# Mutating an antibody Fv against a replication protein A subunit

The target was replication protein A 70 kDa DNA-binding subunit B-like, from Solanaceae.

Target sequence, possibly a single domain: MKQMAERFNINAITPETEEWTCKIQVVDKGRPRDNREKTKKYQLMVLQDEEENQVECVIFNVEIMHFADLFRPFHTYLVSVAQVKESNYMYGNPLNKFTWTIDRCTIVEPIETVNPPEDPLPPPTRLNLKPFGNFEYQPEGSEF

Starting Fv, with VH and VL each numbered sequentially: VH: QVQLQESGPGLVKPSETLSLTCTVSGFSISRSNLHWVRQAPGKGLEWLGVILNSRYTKYNTPFTSRLTISVDTSKNQFSLKLSSVTAADTAVYYCARLRRRALEHWGQGTLVTVSS VL: EIVLTQSPDFQSVTPKEKVTITCRASQSVGIFLHWYQQKPDQSPKLLIKHADELESGIPSRFSGSGSGTDFTLTINSLEAEDAATYYCQQTKEYPRTFGQGTKLEIK

The predicted pose of the binder on its target:
């Protein structure tokens, strides 16, 4: 239980932060898409913590299928050790100065499986202001 | 560029406290993860402990009563104190920076000899 | 605590040959198994992280494989500068542990 990682809220997590755990709710989940060159698949999500801070999160390639049924909108998870990078401003204004990548090193636990029991996060009080639809995030083949 | 350098006395008497510092540069010392690892002459690597996010410490079981790892952010330094040393504590001591659960950057090491 | 057992303890090898070093964990470590190289009188250097991920700046003749309990470090075409001691390390749980080391010498 307490042996794995310290708890952080989204805005306390930086690329320098290690062995962290964050309680989050999935507040938006996009469809899997191909990048422009069709060299990668990616799936975007918006995650929100208990202070209603938000972060964009991406899953690539084979990890999309690994996490396909795990992340469900408005469900709560403990996420540990996602990759954290500075956000790319080329595609507009990001939700957070950092963006997360869920990869094979990342540990994800549905809140229902946590011991001792924890309550899920309440429904969000804010709408996600970024529409997902025709979102133009296009990771390059050599990046991500 | 990330750099770590261990410093401290090379000779410590039995029963006294071994005290080392690791001076760092090239990354933020706040919320940083630093491990101490040692290597007795001719032997393998032994993990001593860690300070996680410049806040939480965890120690290897044999050292829980003798080891203290701390940080001084104003000096860009991490510290190790090992009390009640014996000859068995003679080793090269390394500090190492963790990124994504691997020790990516290591100091050059400093030999500490425990002898009368 | 998780014990890591390397094999072999020592190996004398010829340049250009393929070398394989194994690391077996006493219980599953997932992919949180890393490989380090240590040359005489030097600090350890990270070679492979997360079982199979080559660290930046490390020659491509080095590779890693495995998950769970059985892991392998491979040097596909040994070079003289690869004479060193190699350690595996698990970071799945505390305490962190290292294997006992594998020393490679050049014939």
């Amino acid at each position: 239980m307490k042996q794995m990682a310290e708890r952080f809220n989204i805005n306390a997590i930086t690329p320098e932060t290690e062995e962290w755990t964050c309680k989050i709710q999935v507040v938006d989940k996009g469809r899997p898409r191909d990048n422009r060159e069709k060299t990668k698949k990616y799936q975007l999500m918006v995650l929100q913590d208990e202070e209603e801070n938000q972060v964009e999160c991406v899953i690539f390639n084979v990890e999309i299928m690994h996490f396909a049924d795990l992340f469900r909108p408005f469900h709560t998870y403990l996420v540990s050790v996602a990759q954290v990078k500075e956000s790319n401003y080329m595609y507009g204004n990001p939700l957070n100065k950092f963006t997360w990548t869920i990869d094979r090193c990342t540990i994800v636990e549905p809140i229902e499986t946590v011991n001792p029991p924890e309550d899920p996060l309440p429904p969000p009080t804010r709408l996600n202001l970024k529409p997902f639809g025709n979102f133009e995030y296009q990771p390059e083949g050599s990046e991500f | 560029q990330v750099q770590l350098q261990e410093s401290g006395p090379g000779l410590v008497k039995p029963s006294e406290t071994l005290s080392l510092t690791c001076t760092v540069s090239g990354f933020s010392i706040s919320r940083s993860n630093l491990h101490w690892v040692r290597q007795a002459p001719g032997k393998g690597l032994e993990w001593l402990g860690v300070i996680l996010n410049s806040r939480y410490t965890k120690y290897n079981t044999p050292f829980t009563s003798r080891l203290t790892i701390s940080v001084d952010t104003s000096k860009n330094q991490f510290s190790l104190k090992l009390s009640s040393v014996t000859a068995a504590d003679t080793a090269v001591y390394y500090c190492a920076r963790l990124r994504r659960r691997a020790l990516e950057h290591w100091g050059q090491g400093t030999l500490v000899t425990v002898s009368s | 605590e998780i014990v890591l057992t390397q094999s072999p303890d020592f190996q004398s090898v010829t340049p250009k040959e393929k070398v394989t070093i194994t690391c077996r964990a006493s219980q599953s470590v997932g992919i949180f198994l890393h490989w380090y190289q240590q040359k005489p009188d030097q600090s350890p250097k990270l070679l492979i992280k997360h079982a199979d991920e080559l660290e930046s700046g490390i020659p491509s003749r080095f590779s890693g494989s495995g998950s769970g309990t059985d892991f392998t470090l491979t040097i596909n075409s040994l070079e003289a500068e690869d004479a060193a001691t190699y350690y595996c390390q698990q970071t799945k749980e505390y305490p962190r542990t290292f294997g006992q080391g594998t020393k490679l010498e050049i014939k």

All structures and binding effects described here came from computational prediction, and none was measured.

## Candidate 1: VH R31G and VH R100L

The binder bearing VH R31G and R100L was predicted to fall far short of the starting design, which remained the incumbent. In CDR-H3, VH R100 had formed a salt bridge with target D103, packed against Q83 and hydrogen-bonded to the backbone of V81, while its own backbone bonded to target E18. VH R31, in CDR-H1, had only grazed the target.

Leucine cannot supply arginine's polar side-chain contacts, a plausible cause of the decline. However, the mutant had no reliable pose, and the two mutations could not be judged separately.

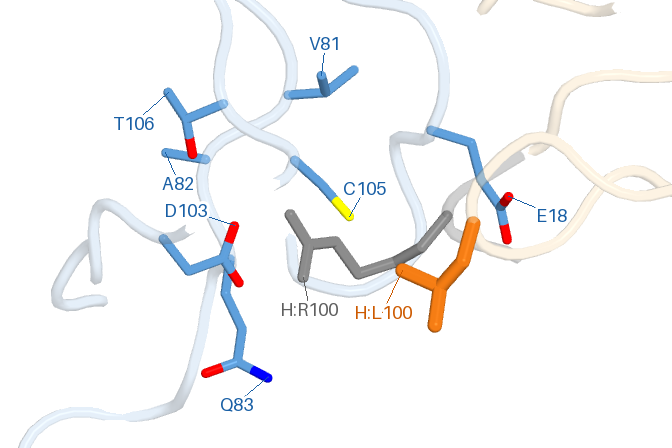
VH R100L, with the old side chain gray, the new one orange and target residues, including V81, Q83 and D103, blue. Only one of the repeated predictions is pictured each time, with dashes for its possible hydrogen bonds; the description keeps to bonds found in a majority of the models.

## Candidate 2: VH R55W

Once VH R55W was made, the modelled interaction was severely undermined. This CDR-H2 arginine had formed a salt bridge with target E6, and with tryptophan there the Fv could not be placed confidently. Lost charge or added bulk might have been responsible, though this candidate could not distinguish them.

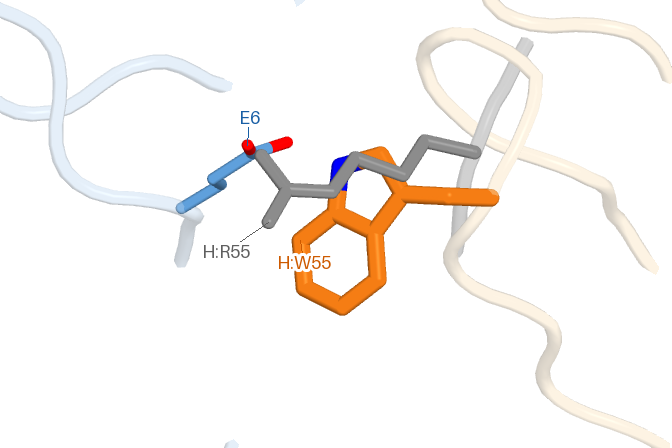
VH R55W overlaid on the incumbent's pose, beside target E6.

## Candidate 3: VH R100W and VL E53I

When we introduced VH R100W and VL E53I, we saw much looser predicted binding. VL E53, in CDR-L2, had only brushed target R104, so losing the salt bridge from VH R100 to target D103 seemed the likelier problem. No dependable pose emerged to confirm that.

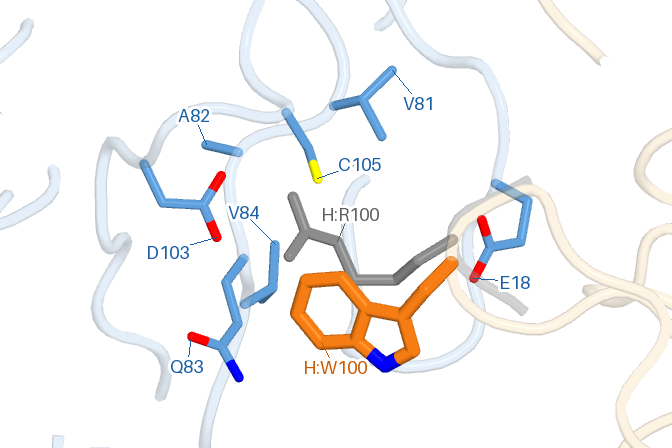
VH R100W overlaid on the incumbent's pose, near target V81, Q83 and D103.

## Candidate 4: VH L98F and VH R100K

The Fv carrying VH L98F and R100K greatly underperformed the incumbent in the predictions, and its position on the target was uncertain. VH L98, in CDR-H3, had rested against target E18, where a ring might have been too large. Lysine kept the charge at VH position 100 but lacked arginine's broad, hydrogen-bonding guanidinium group. Either change could have mattered.

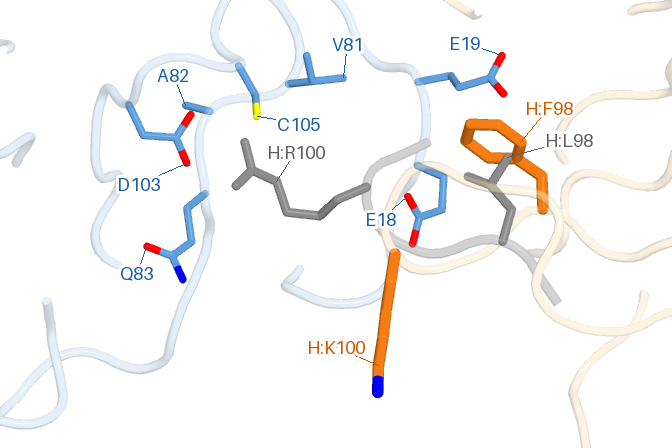
VH R100K and L98F, with target E18, E19, Q83 and D103.

## Candidate 5: VH R101W

With VH R101W in place, the computed interaction was greatly strengthened, and this candidate became the incumbent. The CDR-H3 arginine had scarcely reached target E18, V81 and I107. Tryptophan packed against target E19, V81 and I107 and hydrogen-bonded to the backbone of C105.

An indole probably suited this spot because it could cover hydrophobic side chains while donating a hydrogen bond. Nearby, VH N33 gained a hydrogen bond to target E19 and VH R99 settled against target E18, although VH L52 lost its packing with target E19.

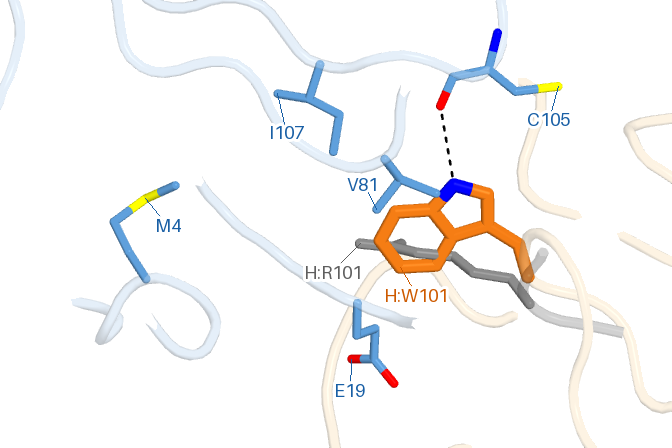
VH R101W among target E19, V81, C105 and I107.

## Candidate 6: VH R31Q and VH R100Q

Introducing VH R31Q and R100Q gave far weaker predicted binding, with no trustworthy pose. VH R31 had made only glancing contacts, whereas VH R100 had still been paired with target D103. Glutamine can hydrogen-bond but cannot form that salt bridge, which may explain part of the loss.

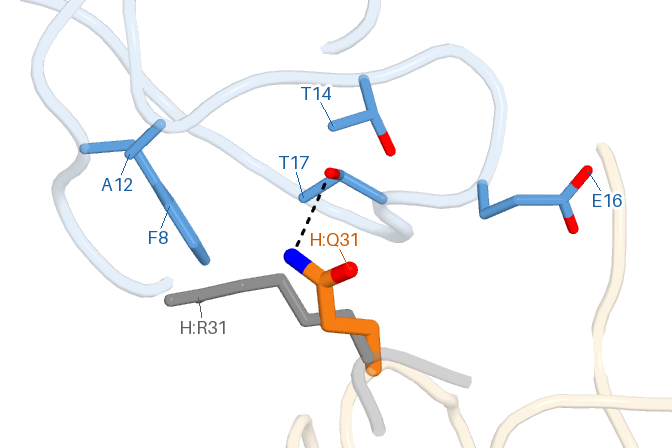
VH R31Q near target F8, A12, E16 and T17.

## Candidate 7: VH R100H and VL E53K

The binder with VH R100H and VL E53K was predicted to do far worse than the incumbent, in which VL E53 now formed a salt bridge with target R104. Lysine would be expected to repel that arginine, while a short, mostly neutral histidine was unlikely to hold target D103. Both explanations remained inferences, since the complex could not be modelled confidently.

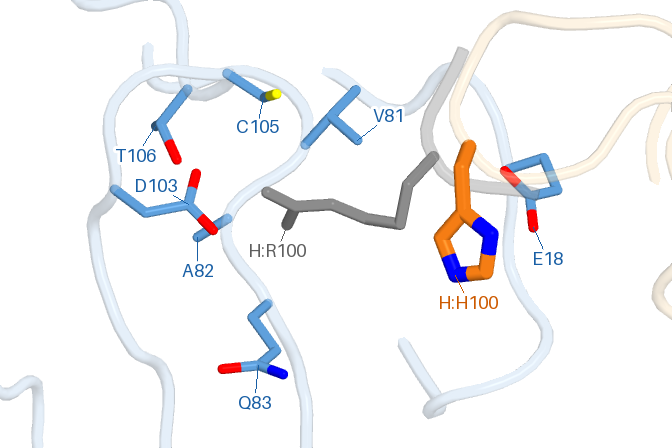
VH R100H with target E18, V81, Q83 and D103.

## Candidate 8: VH R31G and VH N33S

After VH R31G and N33S were made, the modelled interaction was stronger, and both joined VH W101 in the incumbent. VH G31 replaced arginine's faint contacts with a backbone-to-backbone hydrogen bond to target E18. VH S33 kept asparagine's packing against target E18 and hydrogen bond to E19, and added packing against E19.

Smaller residues may have let CDR-H1 sit closer to this acidic loop, though neither mutation could take sole credit. VH L52 regained its contact with target E19, while some others disappeared, including the hydrogen bond from VH N53 to the backbone of target E18.

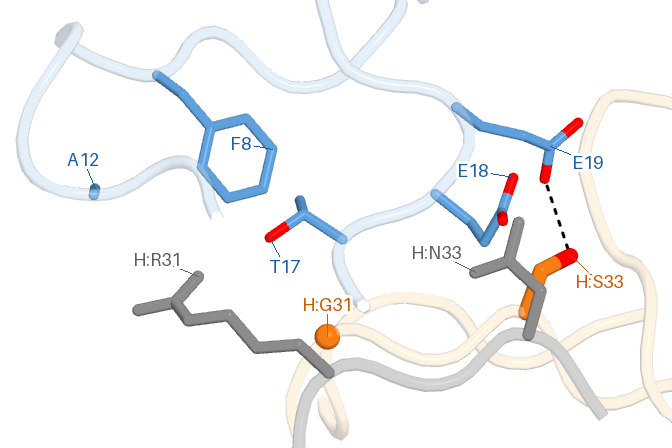
VH R31G and N33S beside target T17, E18 and E19.

## Candidate 9: VH S33W and VL F32H

When we introduced VH S33W and VL F32H, predicted binding loosened sharply and no convincing pose remained. Tryptophan may have been too large for serine's place against target E18 and E19. In CDR-L1, histidine also offered a more polar ring where VL F32 had lain against target C105 and I107.

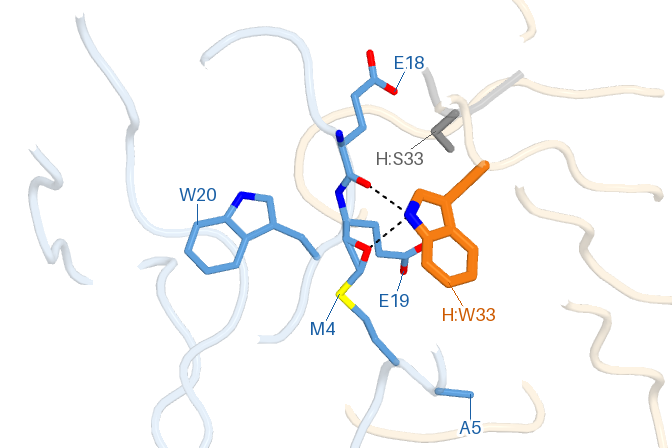
VH S33W with target E18, E19 and W20.

## Candidate 10: VH S33D and VH W101R

The Fv bearing VH S33D and the reversion W101R underperformed the incumbent in the predictions. VH D33 still touched target E19 but lost the hydrogen bond and brought two negative charges together. VH R101 kept contact with target V81 and bonded through its backbone to E18, but gave up target C105 and I107.

VH G31 also lost its bond to target E18, while VH K58 gained one to target Q3. Repulsion and reduced hydrophobic contact could both have contributed.

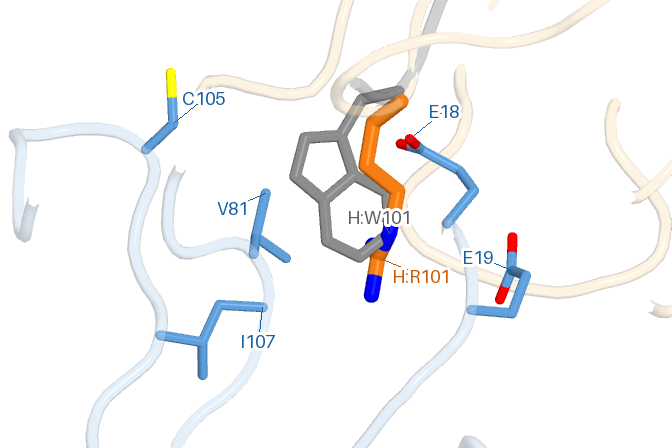
VH W101R with target E18, V81, C105 and I107.

## Candidate 11: VH R100Y

Once VH R100Y was made, the computed interaction was weakened. Tyrosine preserved the backbone hydrogen bond to target E18 and lay against target V81 and Q83, but lost the salt bridge to D103 and the bond to the V81 backbone. New packing elsewhere did not compensate. As a lone mutation, this gave the clearest sign that arginine's polar contacts mattered here.

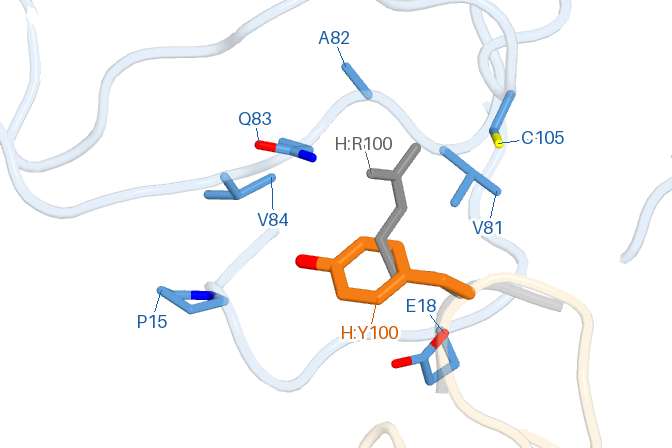
VH R100Y near target E18, V81 and Q83.

## Candidate 12: VH Y56N

Introducing VH Y56N left predicted binding about steady, and the incumbent stayed. By this stage the CDR-H2 tyrosine only skimmed target M4 and E6, and asparagine made no lasting contact. Changes elsewhere may have balanced out: gains included hydrogen bonds from VH H35 to target E19 and from VH S54 to target E6, while VH G31 and S33 lost contacts with target E18.

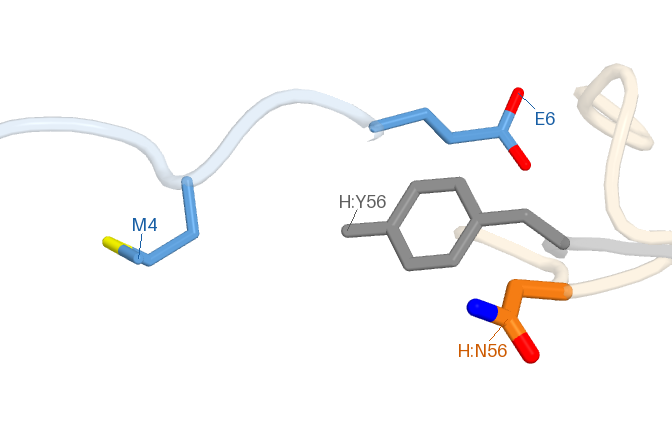
VH Y56N beside target M4 and E6.

## Candidate 13: VH R97H

The binder carrying VH R97H was predicted to trail the incumbent. This CDR-H3 arginine had formed a salt bridge with target E16, whereas histidine found no stable partner on the target. It was probably too short and too weakly charged to substitute.

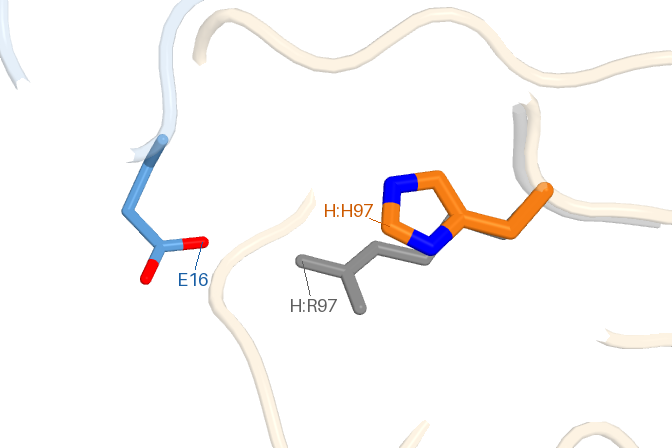
VH R97H with target E16.

## Candidate 14: VL I31L and VL F32K

With VL I31L and F32K made, the modelled interaction was badly undermined. VL L31 packed against target R104 as isoleucine had. VL K32, however, merely grazed target I107, where phenylalanine had covered both C105 and I107, and VH S33 lost its hydrogen bond to target E19. The contacts suggested that lysine suited this hydrophobic patch poorly, although it was not tested alone.

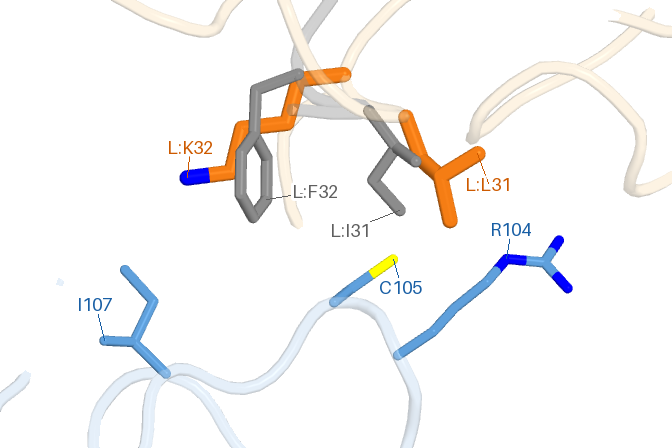
VL F32K and I31L with target R104, C105 and I107.

## Candidate 15: VH L52I and VH R55N

When we introduced VH L52I and R55N, we saw tighter predicted binding, and both passed into the incumbent. VH I52 packed against target E19, as leucine had. VH R55 had already lost its steady contact with target E6, and asparagine touched that residue only lightly.

These contacts did not explain the gain. They did suggest that the charge at VH position 55 was dispensable by then, so bulk may have been the earlier trouble with tryptophan.

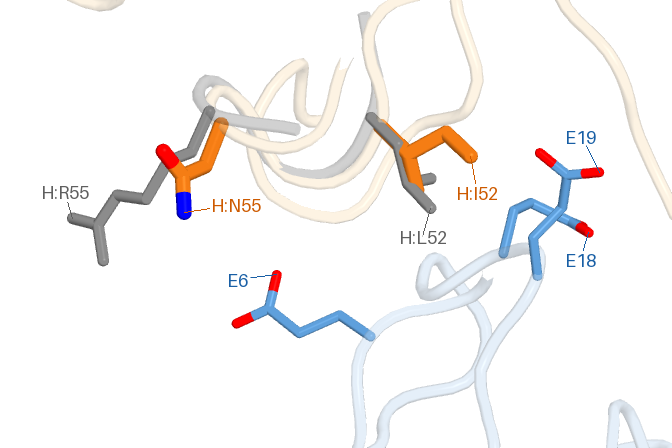
VH L52I and R55N near target E6, E18 and E19.

## The final design: VH R31G, N33S, L52I, R55N and R101W

Candidate 15 was the best overall and was predicted to bind far better than the starting Fv, with VL unchanged.

Final sequences: VH: QVQLQESGPGLVKPSETLSLTCTVSGFSISGSSLHWVRQAPGKGLEWLGVIINSNYTKYNTPFTSRLTISVDTSKNQFSLKLSSVTAADTAVYYCARLRRWALEHWGQGTLVTVSS VL: EIVLTQSPDFQSVTPKEKVTITCRASQSVGIFLHWYQQKPDQSPKLLIKHADELESGIPSRFSGSGSGTDFTLTINSLEAEDAATYYCQQTKEYPRTFGQGTKLEIK

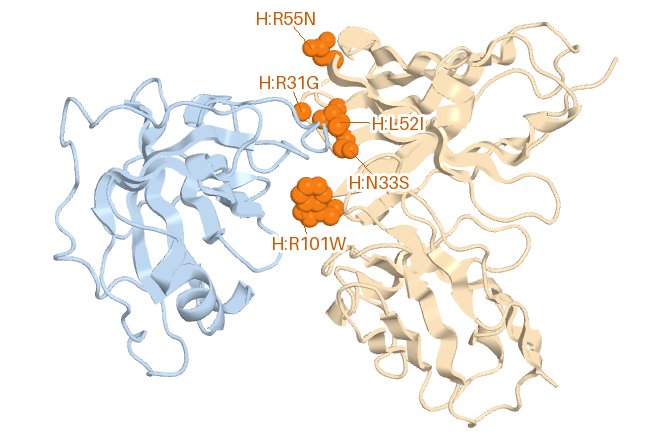
The final complex, with the target pale blue, the binder pale orange and side chains that differ from the start as orange spheres.

## What this target wanted from a binder

The predictions favored complementary charges around the target's loops. VH R97, R99 and R100 paired with target E16, E18 and D103, respectively, VL R96 with target E19, and VL D52 and E53 with target R104. Of these binder positions, only VH R97 and R100 were probed by lone mutations.

At the hydrophobic patch formed by target V81, C105 and I107, the predictions favored aromatic side chains: tryptophan at VH 101, the clearest single gain, and, less certainly, phenylalanine at VL 32. Beside target E18 and E19, they preferred the small pair VH G31 and S33. VH I52 and N55 were likewise favored as a pair, while VH 56 tolerated asparagine.

The predictions argued against replacing VH R100, shortening VH R97 to histidine or putting tryptophan at VH 55. Paired mutations also cautioned against bulk or negative charge at VH 33, polar residues at VL 32 and a positive charge at VL 53.